# Nanobody variants against a ChrR-like cupin domain

The target is a ChrR-like cupin domain-containing protein from unclassified Armatimonadota.

Target sequence: MDDSATAMELWDFSEQAWSPSPTEAPGCFSKHFRRADGFKVVLVRLDAGAEYPAFVVPNGADYYVVDGRASLNGTVLSAGSYARVPSGGTAHARSDAGCVVLCLYPPAGYRHLRGGTQ

Starting nanobody, numbered sequentially along the chain: QVQLVESGGGSVQAGGSLRLSCAASGKTQGIFYMGWFRQAPGKEREGVAALDTADGTTYYADSVKGRFTVSLDNAKNTVYLQMNSLKPEDTALYYCAAKLNDFVDVLSVKYYNYWGQGTQVTVSA

However plausible they seem, all structures and binding effects here are computed, not measured.

## Q29->R

If we make Q29->R in the binder's CDR1, do we lose affinity?

No, we are predicted to gain it. The starting nanobody has no reliable modelled pose, whereas the variant docks with R29 forming a salt bridge to the target's E9. Arginine's long, positively charged side chain may supply an anchor that neutral glutamine cannot. This variant becomes the parent, the design on which further replacements are made.

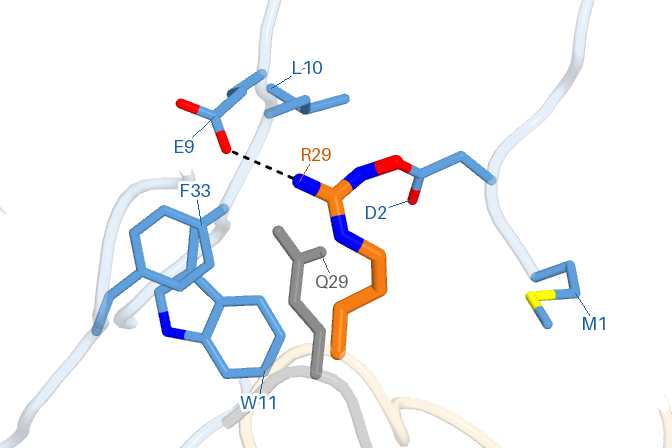
Q29->R near the target's E9, L10, W11 and F33, with the old side chain in gray, the new one in orange and target residues in blue. These views use one predicted model apiece and draw its polar contacts as dashes; the description keeps to bonds found in a majority of the models.

## G30->W

Is the G30->W variant worth synthesizing if my goal is tighter binding?

No, it is predicted to bind far worse. In the parent, this CDR1 glycine only grazes the target's W11, and with tryptophan the model finds no convincing pose. The large ring may not fit the parent's present docking arrangement. G30 stays.

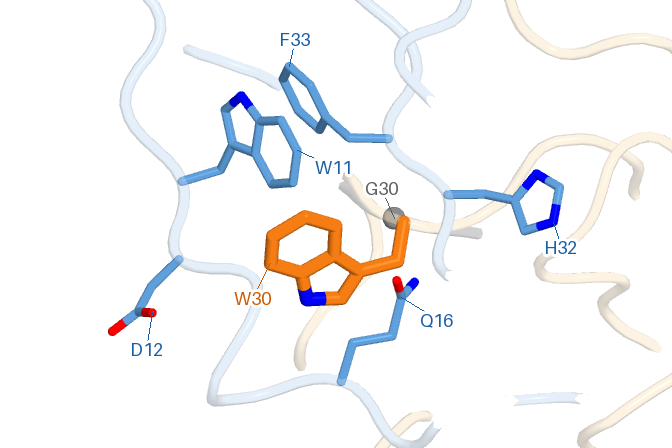
G30->W beside the target's W11, Q16, H32 and F33.

## F32->I

Can you tell me how binding shifts, if at all, with F32->I?

Predicted binding shifts sharply downward. The parent's F32, in CDR1, lies against the target's strand residues H32, F33 and R34, with a backbone hydrogen bond to R34. Isoleucine leaves the pose uncertain, which suggests that this surface needs a flat aromatic ring and that hydrophobicity alone is insufficient. The parent keeps F32.

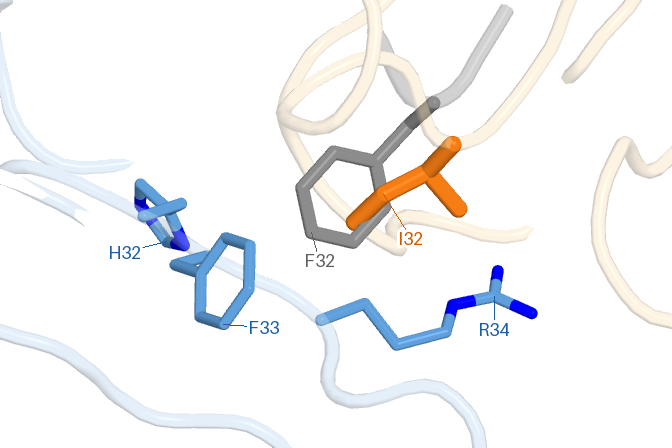
F32->I with the target's H32, F33 and R34.

## T53->R

Does binding rise after T53->R?

No, it is predicted to fall. The binder's T53, in CDR2, hydrogen-bonds to the target's R34, and the variant has no dependable pose. Arginine probably disrupts that short polar contact while bringing one positive charge close to another. The replacement is dropped.

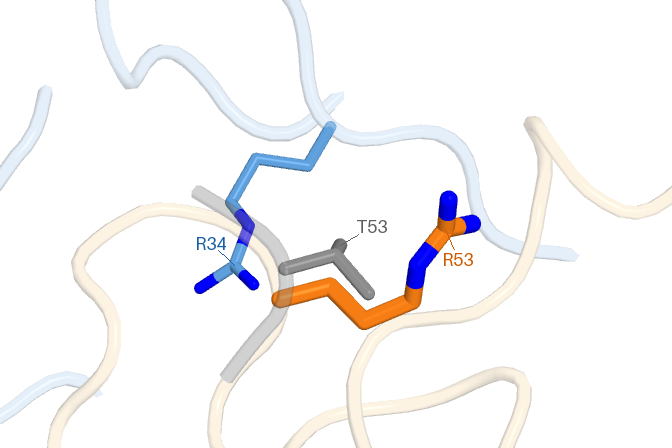
T53->R next to the target's R34.

## F103->S + Y111->F

Do we lose affinity if we make F103->S + Y111->F, both in CDR3?

No, computed affinity improves. The binder's F103 packed against the target's P22 and H32, while the smaller S103 touches only P22. At binder position 111, tyrosine contacted the target's P22, and phenylalanine, lacking the hydroxyl, spreads across loop residues S21, P22 and E24.

The pose also moves: the binder's N101 reaches the target's P22, and its L100 draws away from the target's Q16. CDR3 may sit more comfortably this way, but neither replacement can be credited alone. Both enter the parent.

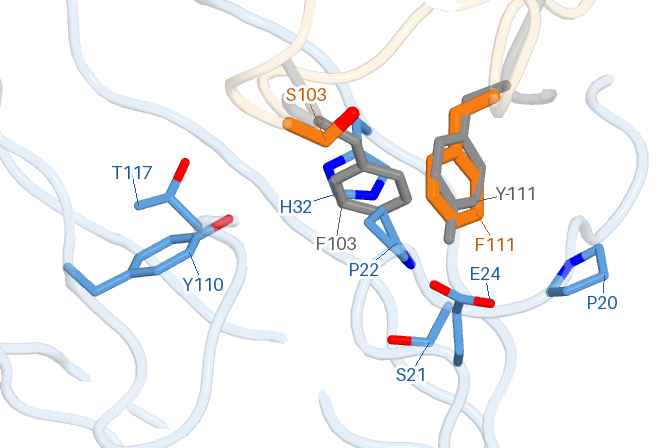
F103->S + Y111->F around the target's S21, P22, E24 and H32.

## D102->G

Would D102->G be worth making for tighter binding?

No, its expected binding is much weaker. The parent's D102, in CDR3, rests against the target's K40 and forms a salt bridge with it. With glycine, no clear pose emerges. Losing the negative charge is a likely cause, and extra loop flexibility may contribute. D102 is retained.

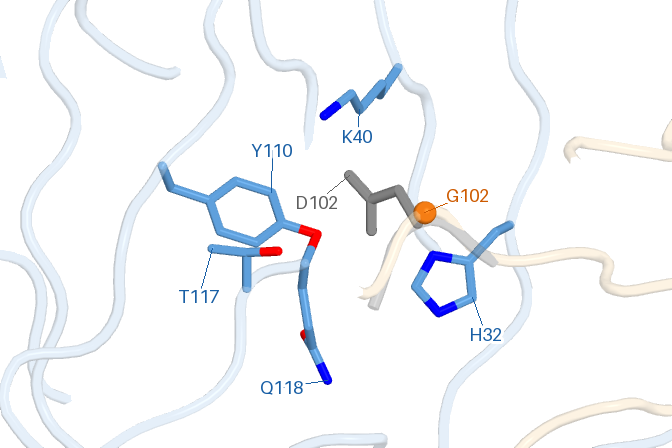
D102->G, with the variant laid onto the parent's pose, near the target's H32, K40 and Y110.

## F111->T

How does binding shift, if at all, with F111->T?

It shifts far downward in the model. The binder's F111 covers the target's S21, P22 and E24, but threonine reaches only E24. A new contact between the binder's F32 and the target's K40 does not compensate. Aromatic rings stack well on proline, and both tyrosine and phenylalanine reach P22 from here, so the ring probably matters. F111 stays.

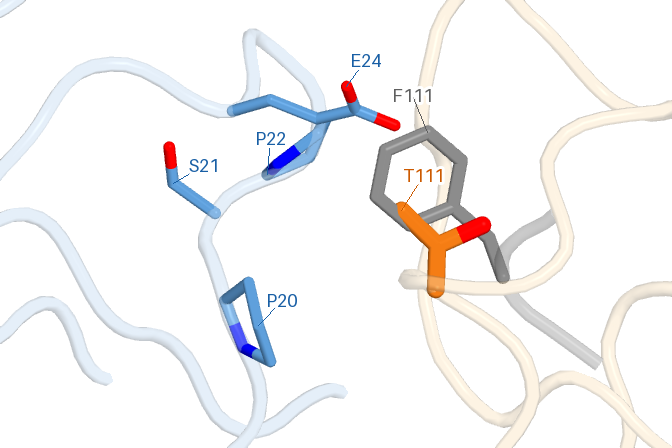
F111->T beside the target's S21, P22 and E24.

## G30->W with S103 and F111 present

Does binding rise after G30->W on this parent?

Yes, it is predicted to rise greatly. Glycine merely brushed the target's W11 and F33. Tryptophan fills the space among the target's W11, D12, F13, E15, Q16, H32 and F33, and hydrogen-bonds to E15. Its broad ring suits the aromatic neighbors, while its ring NH can serve a polar partner.

The binder's R29 gives up the target's E9 and F33, instead packing on W11 and hydrogen-bonding to the L10 backbone. The binder's K27 loses contact with the target's W11.

This same replacement fared badly before the two CDR3 changes, so the pose they produced may be what makes room for the ring. W30 joins the parent.

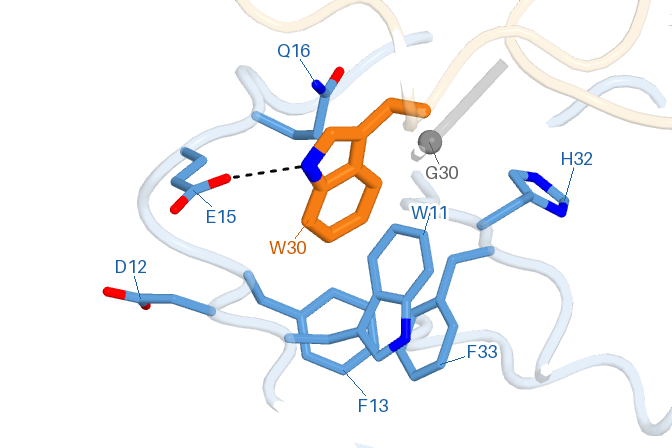
G30->W among the target's W11, D12, F13, E15, Q16, H32 and F33.

## L100->T

If we make L100->T, do we lose affinity?

Yes, predicted affinity falls steeply, and the pose becomes unreliable. The parent's L100 makes only glancing contact with the target's Q16 and H32, so the contacts do not explain the loss. Leucine may help hold CDR3 in shape, and it is kept.

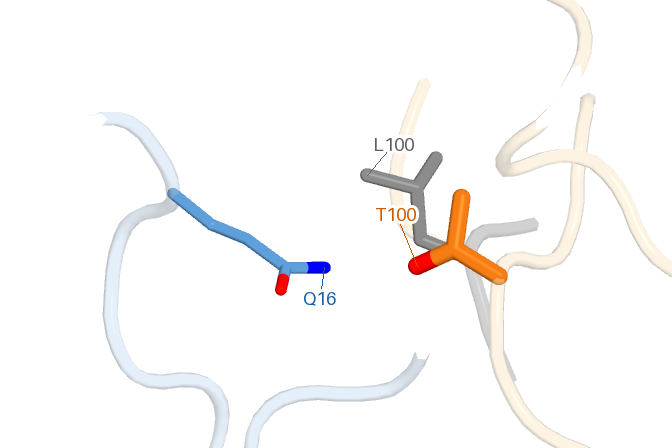
L100->T near the target's Q16.

## R29->Q

Is the R29->Q variant worth synthesizing for a tighter binder?

No, restoring glutamine is expected to weaken binding greatly. The binder's Q29 still packs on the target's W11 but lacks arginine's hydrogen bond to the L10 backbone. The binder's W30 also loses the target's D12 and F13, and its K27 loses the target's E15. Arginine thus seems to steady CDR1 even without its earlier salt bridge. R29 remains.

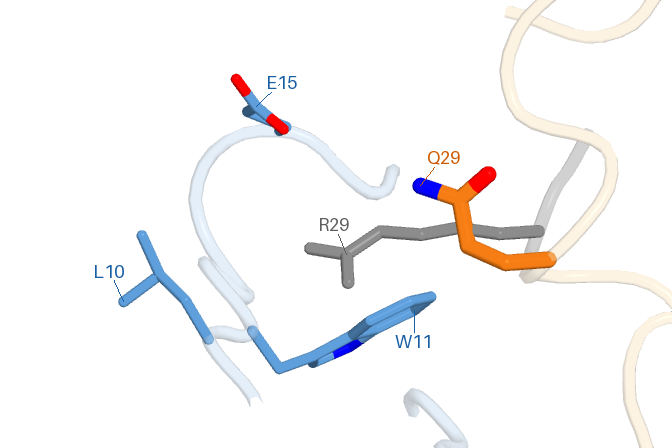
R29->Q with the target's L10, W11 and E15.

## A54->Y + L100->N

Which way, if any, does binding shift with A54->Y + L100->N?

The prediction shifts strongly downward. In the parent, A54 in CDR2 just touches the target's R34, and L100 just touches its Q16 and H32. The variant cannot be placed with confidence. Tyrosine might crowd the target's R34, or asparagine might unsettle CDR3, but their effects cannot be separated. Neither is kept.

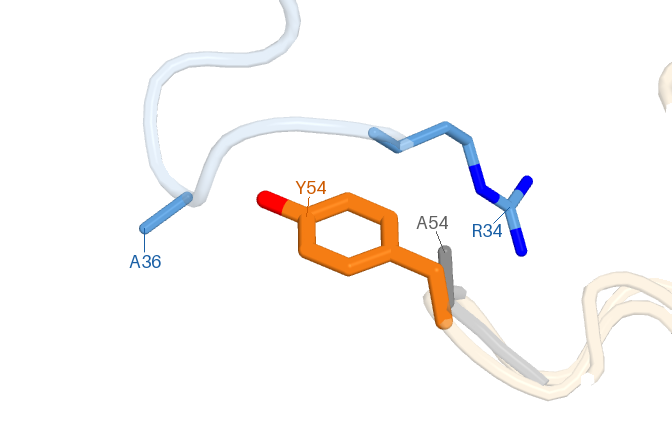
A54->Y, with the variant laid onto the parent's pose, near the target's R34 and A36.

## N101->L

Does binding rise after N101->L in CDR3?

No, computed binding drops a long way. The binder's N101 packs against the target's P22 and H32, and leucine keeps both and adds S19. The binder's A54 also gains packing on the target's R34, and its D102 gains a backbone hydrogen bond to the target's H32. These gains leave the result unexplained, though asparagine's polar amide may suit the loop better. N101 stays.

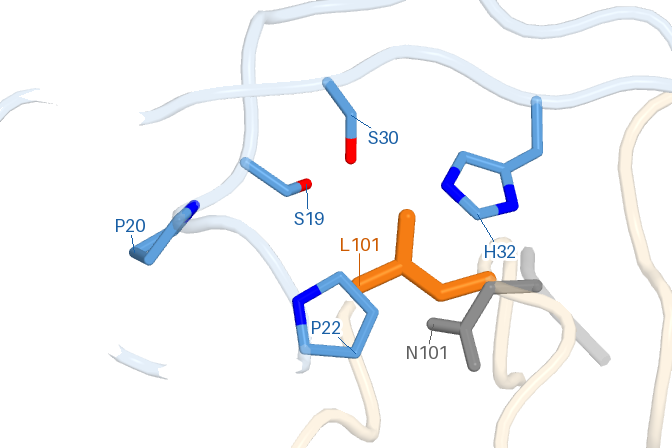
N101->L near the target's S19, P22 and H32.

## L100->Y + D102->H

Does making L100->Y + D102->H cost us affinity?

Yes, the predicted loss is large. The binder's Y100 packs against the target's Q16, which leucine hardly reached. Its H102 still touches the target's K40 but lacks aspartate's salt bridge to K40 and hydrogen bond to the target's Y110. The binder's S103 also leaves the target's P22. The lost charge is a plausible cause, although tyrosine may share the blame. The parent is unchanged.

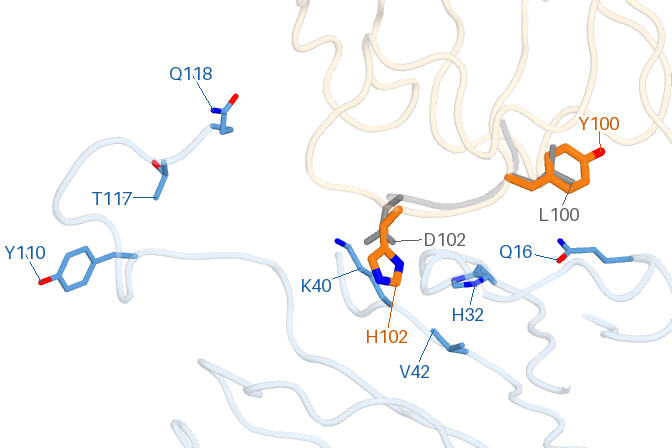
L100->Y + D102->H with the target's Q16, H32, K40 and Y110.

## D102->E + N113->Y

Should I synthesize D102->E + N113->Y if I want tighter binding?

No, it is modelled as binding far worse, with no settled pose. Glutamate keeps the charge of the binder's D102, but its extra length may misalign it with the target's K40 and Y110. Tyrosine displaces CDR3's N113, which hydrogen-bonds to the target's S19. Either replacement could be responsible, and both are discarded.

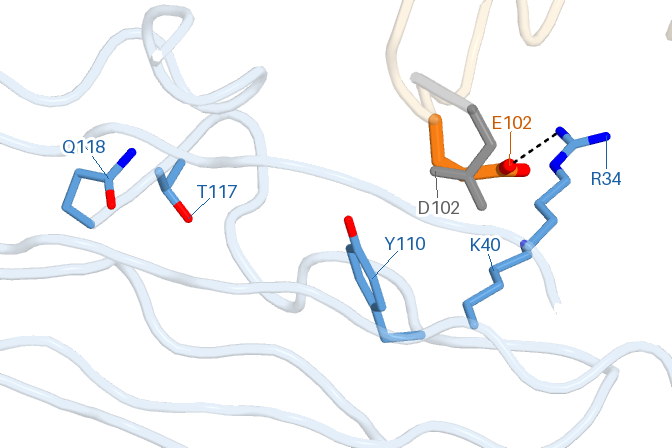
D102->E near the target's R34, K40 and Y110.

## W30->S

Can you tell me whether binding shifts with W30->S?

It shifts well downward in the prediction. Serine touches only the target's W11, giving up the rest of tryptophan's broad footprint and the hydrogen bond to the target's E15. The pose moves, and the binder's R29 loses the target's L10 and W11. New contacts from the binder's K27 and F32, to the target's W11 and K40 respectively, do not make up for this. Serine, like glycine, appears too small to fill the site. W30 is retained.

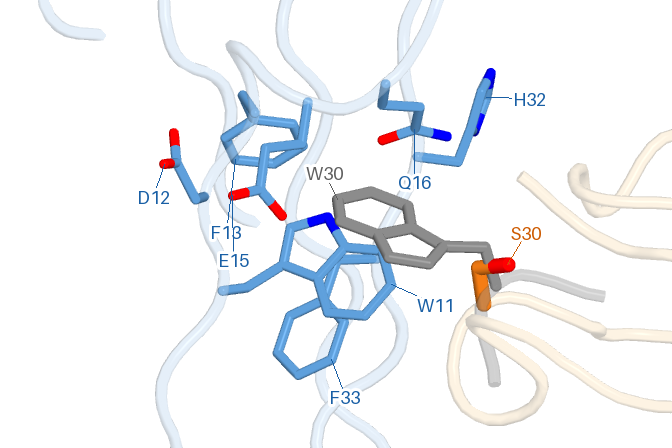
W30->S among the target's W11, F13, E15, H32 and F33.

## R29->M + L100->H

Does binding rise after R29->M + L100->H?

No, it is expected to fall sharply, and the pose is no longer trustworthy. Methionine's side chain cannot donate the hydrogen bond that the binder's R29 makes to the target's L10 backbone. Histidine replaces a leucine that only skims the target's Q16 and H32. Each position has already proved sensitive on its own, so both may contribute. Neither replacement is carried forward.

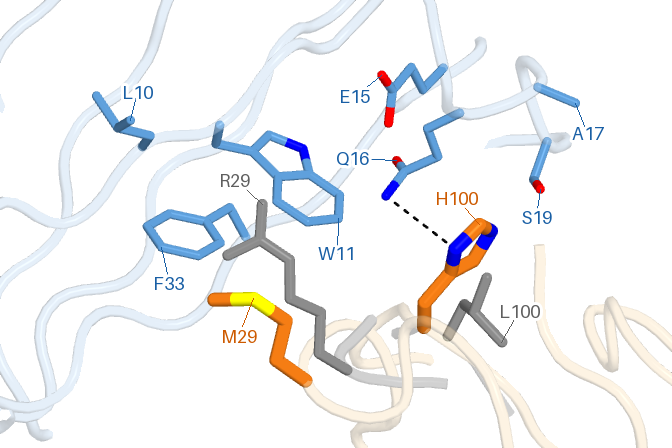
R29->M + L100->H near the target's L10, W11, E15 and Q16.

## F32->S

If we make F32->S, do we lose affinity?

Yes, modelled affinity drops heavily. The binder's F32 packs along the target's H32, F33 and R34 and makes a backbone hydrogen bond to R34, whereas serine scarcely touches R34. The binder's A54 gains contact with that arginine, but its K27, R29 and W30 lose their respective contacts with the target's E15, L10 and D12. Together with the isoleucine result, this suggests that the ring helps seat CDR1 as a whole. F32 stays.

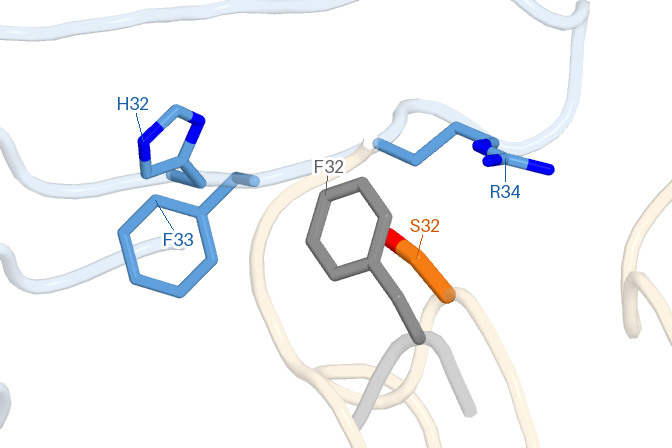
F32->S beside the target's H32, F33 and R34.

## The best design and what the target favors

The best design carries Q29->R + G30->W + F103->S + Y111->F. It has a confidently modelled interface and is predicted to bind far better than the starting nanobody.

Final sequence: QVQLVESGGGSVQAGGSLRLSCAASGKTRWIFYMGWFRQAPGKEREGVAALDTADGTTYYADSVKGRFTVSLDNAKNTVYLQMNSLKPEDTALYYCAAKLNDSVDVLSVKFYNYWGQGTQVTVSA

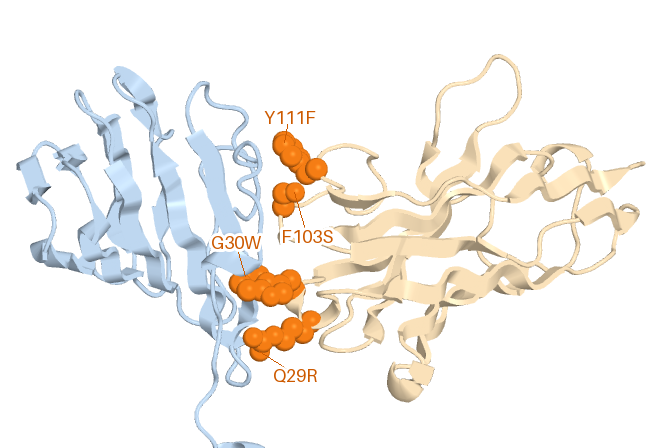
The final complex, with the target in pale blue, the binder in pale orange and the side chains that differ from the start as orange spheres.

In CDR1, the predictions favor arginine at position 29, bonded to the target's L10 backbone, and phenylalanine at 32, lying along the target's H32 to R34. They favor tryptophan at 30 to fill the site around the target's W11, F13 and F33, but only once S103 and F111 are in place.

In CDR2, they favor the small, polar T53 facing the target's R34. The binder's D52 forms a salt bridge with that residue too, as CDR3's K110 does with the target's E24, though neither was varied.

In CDR3, they favor aspartate at 102 against the target's K40 and Y110, and an aromatic ring at 111 over the target's P22. The binder's L100 and N101 are also best retained, although their contacts do not show why.

The predictions argue against shrinking the aromatic anchors, removing the charge at binder position 29 or 102, or placing another arginine beside the target's R34. They also caution against judging a replacement by its added contacts alone, or by its effect in a single parent.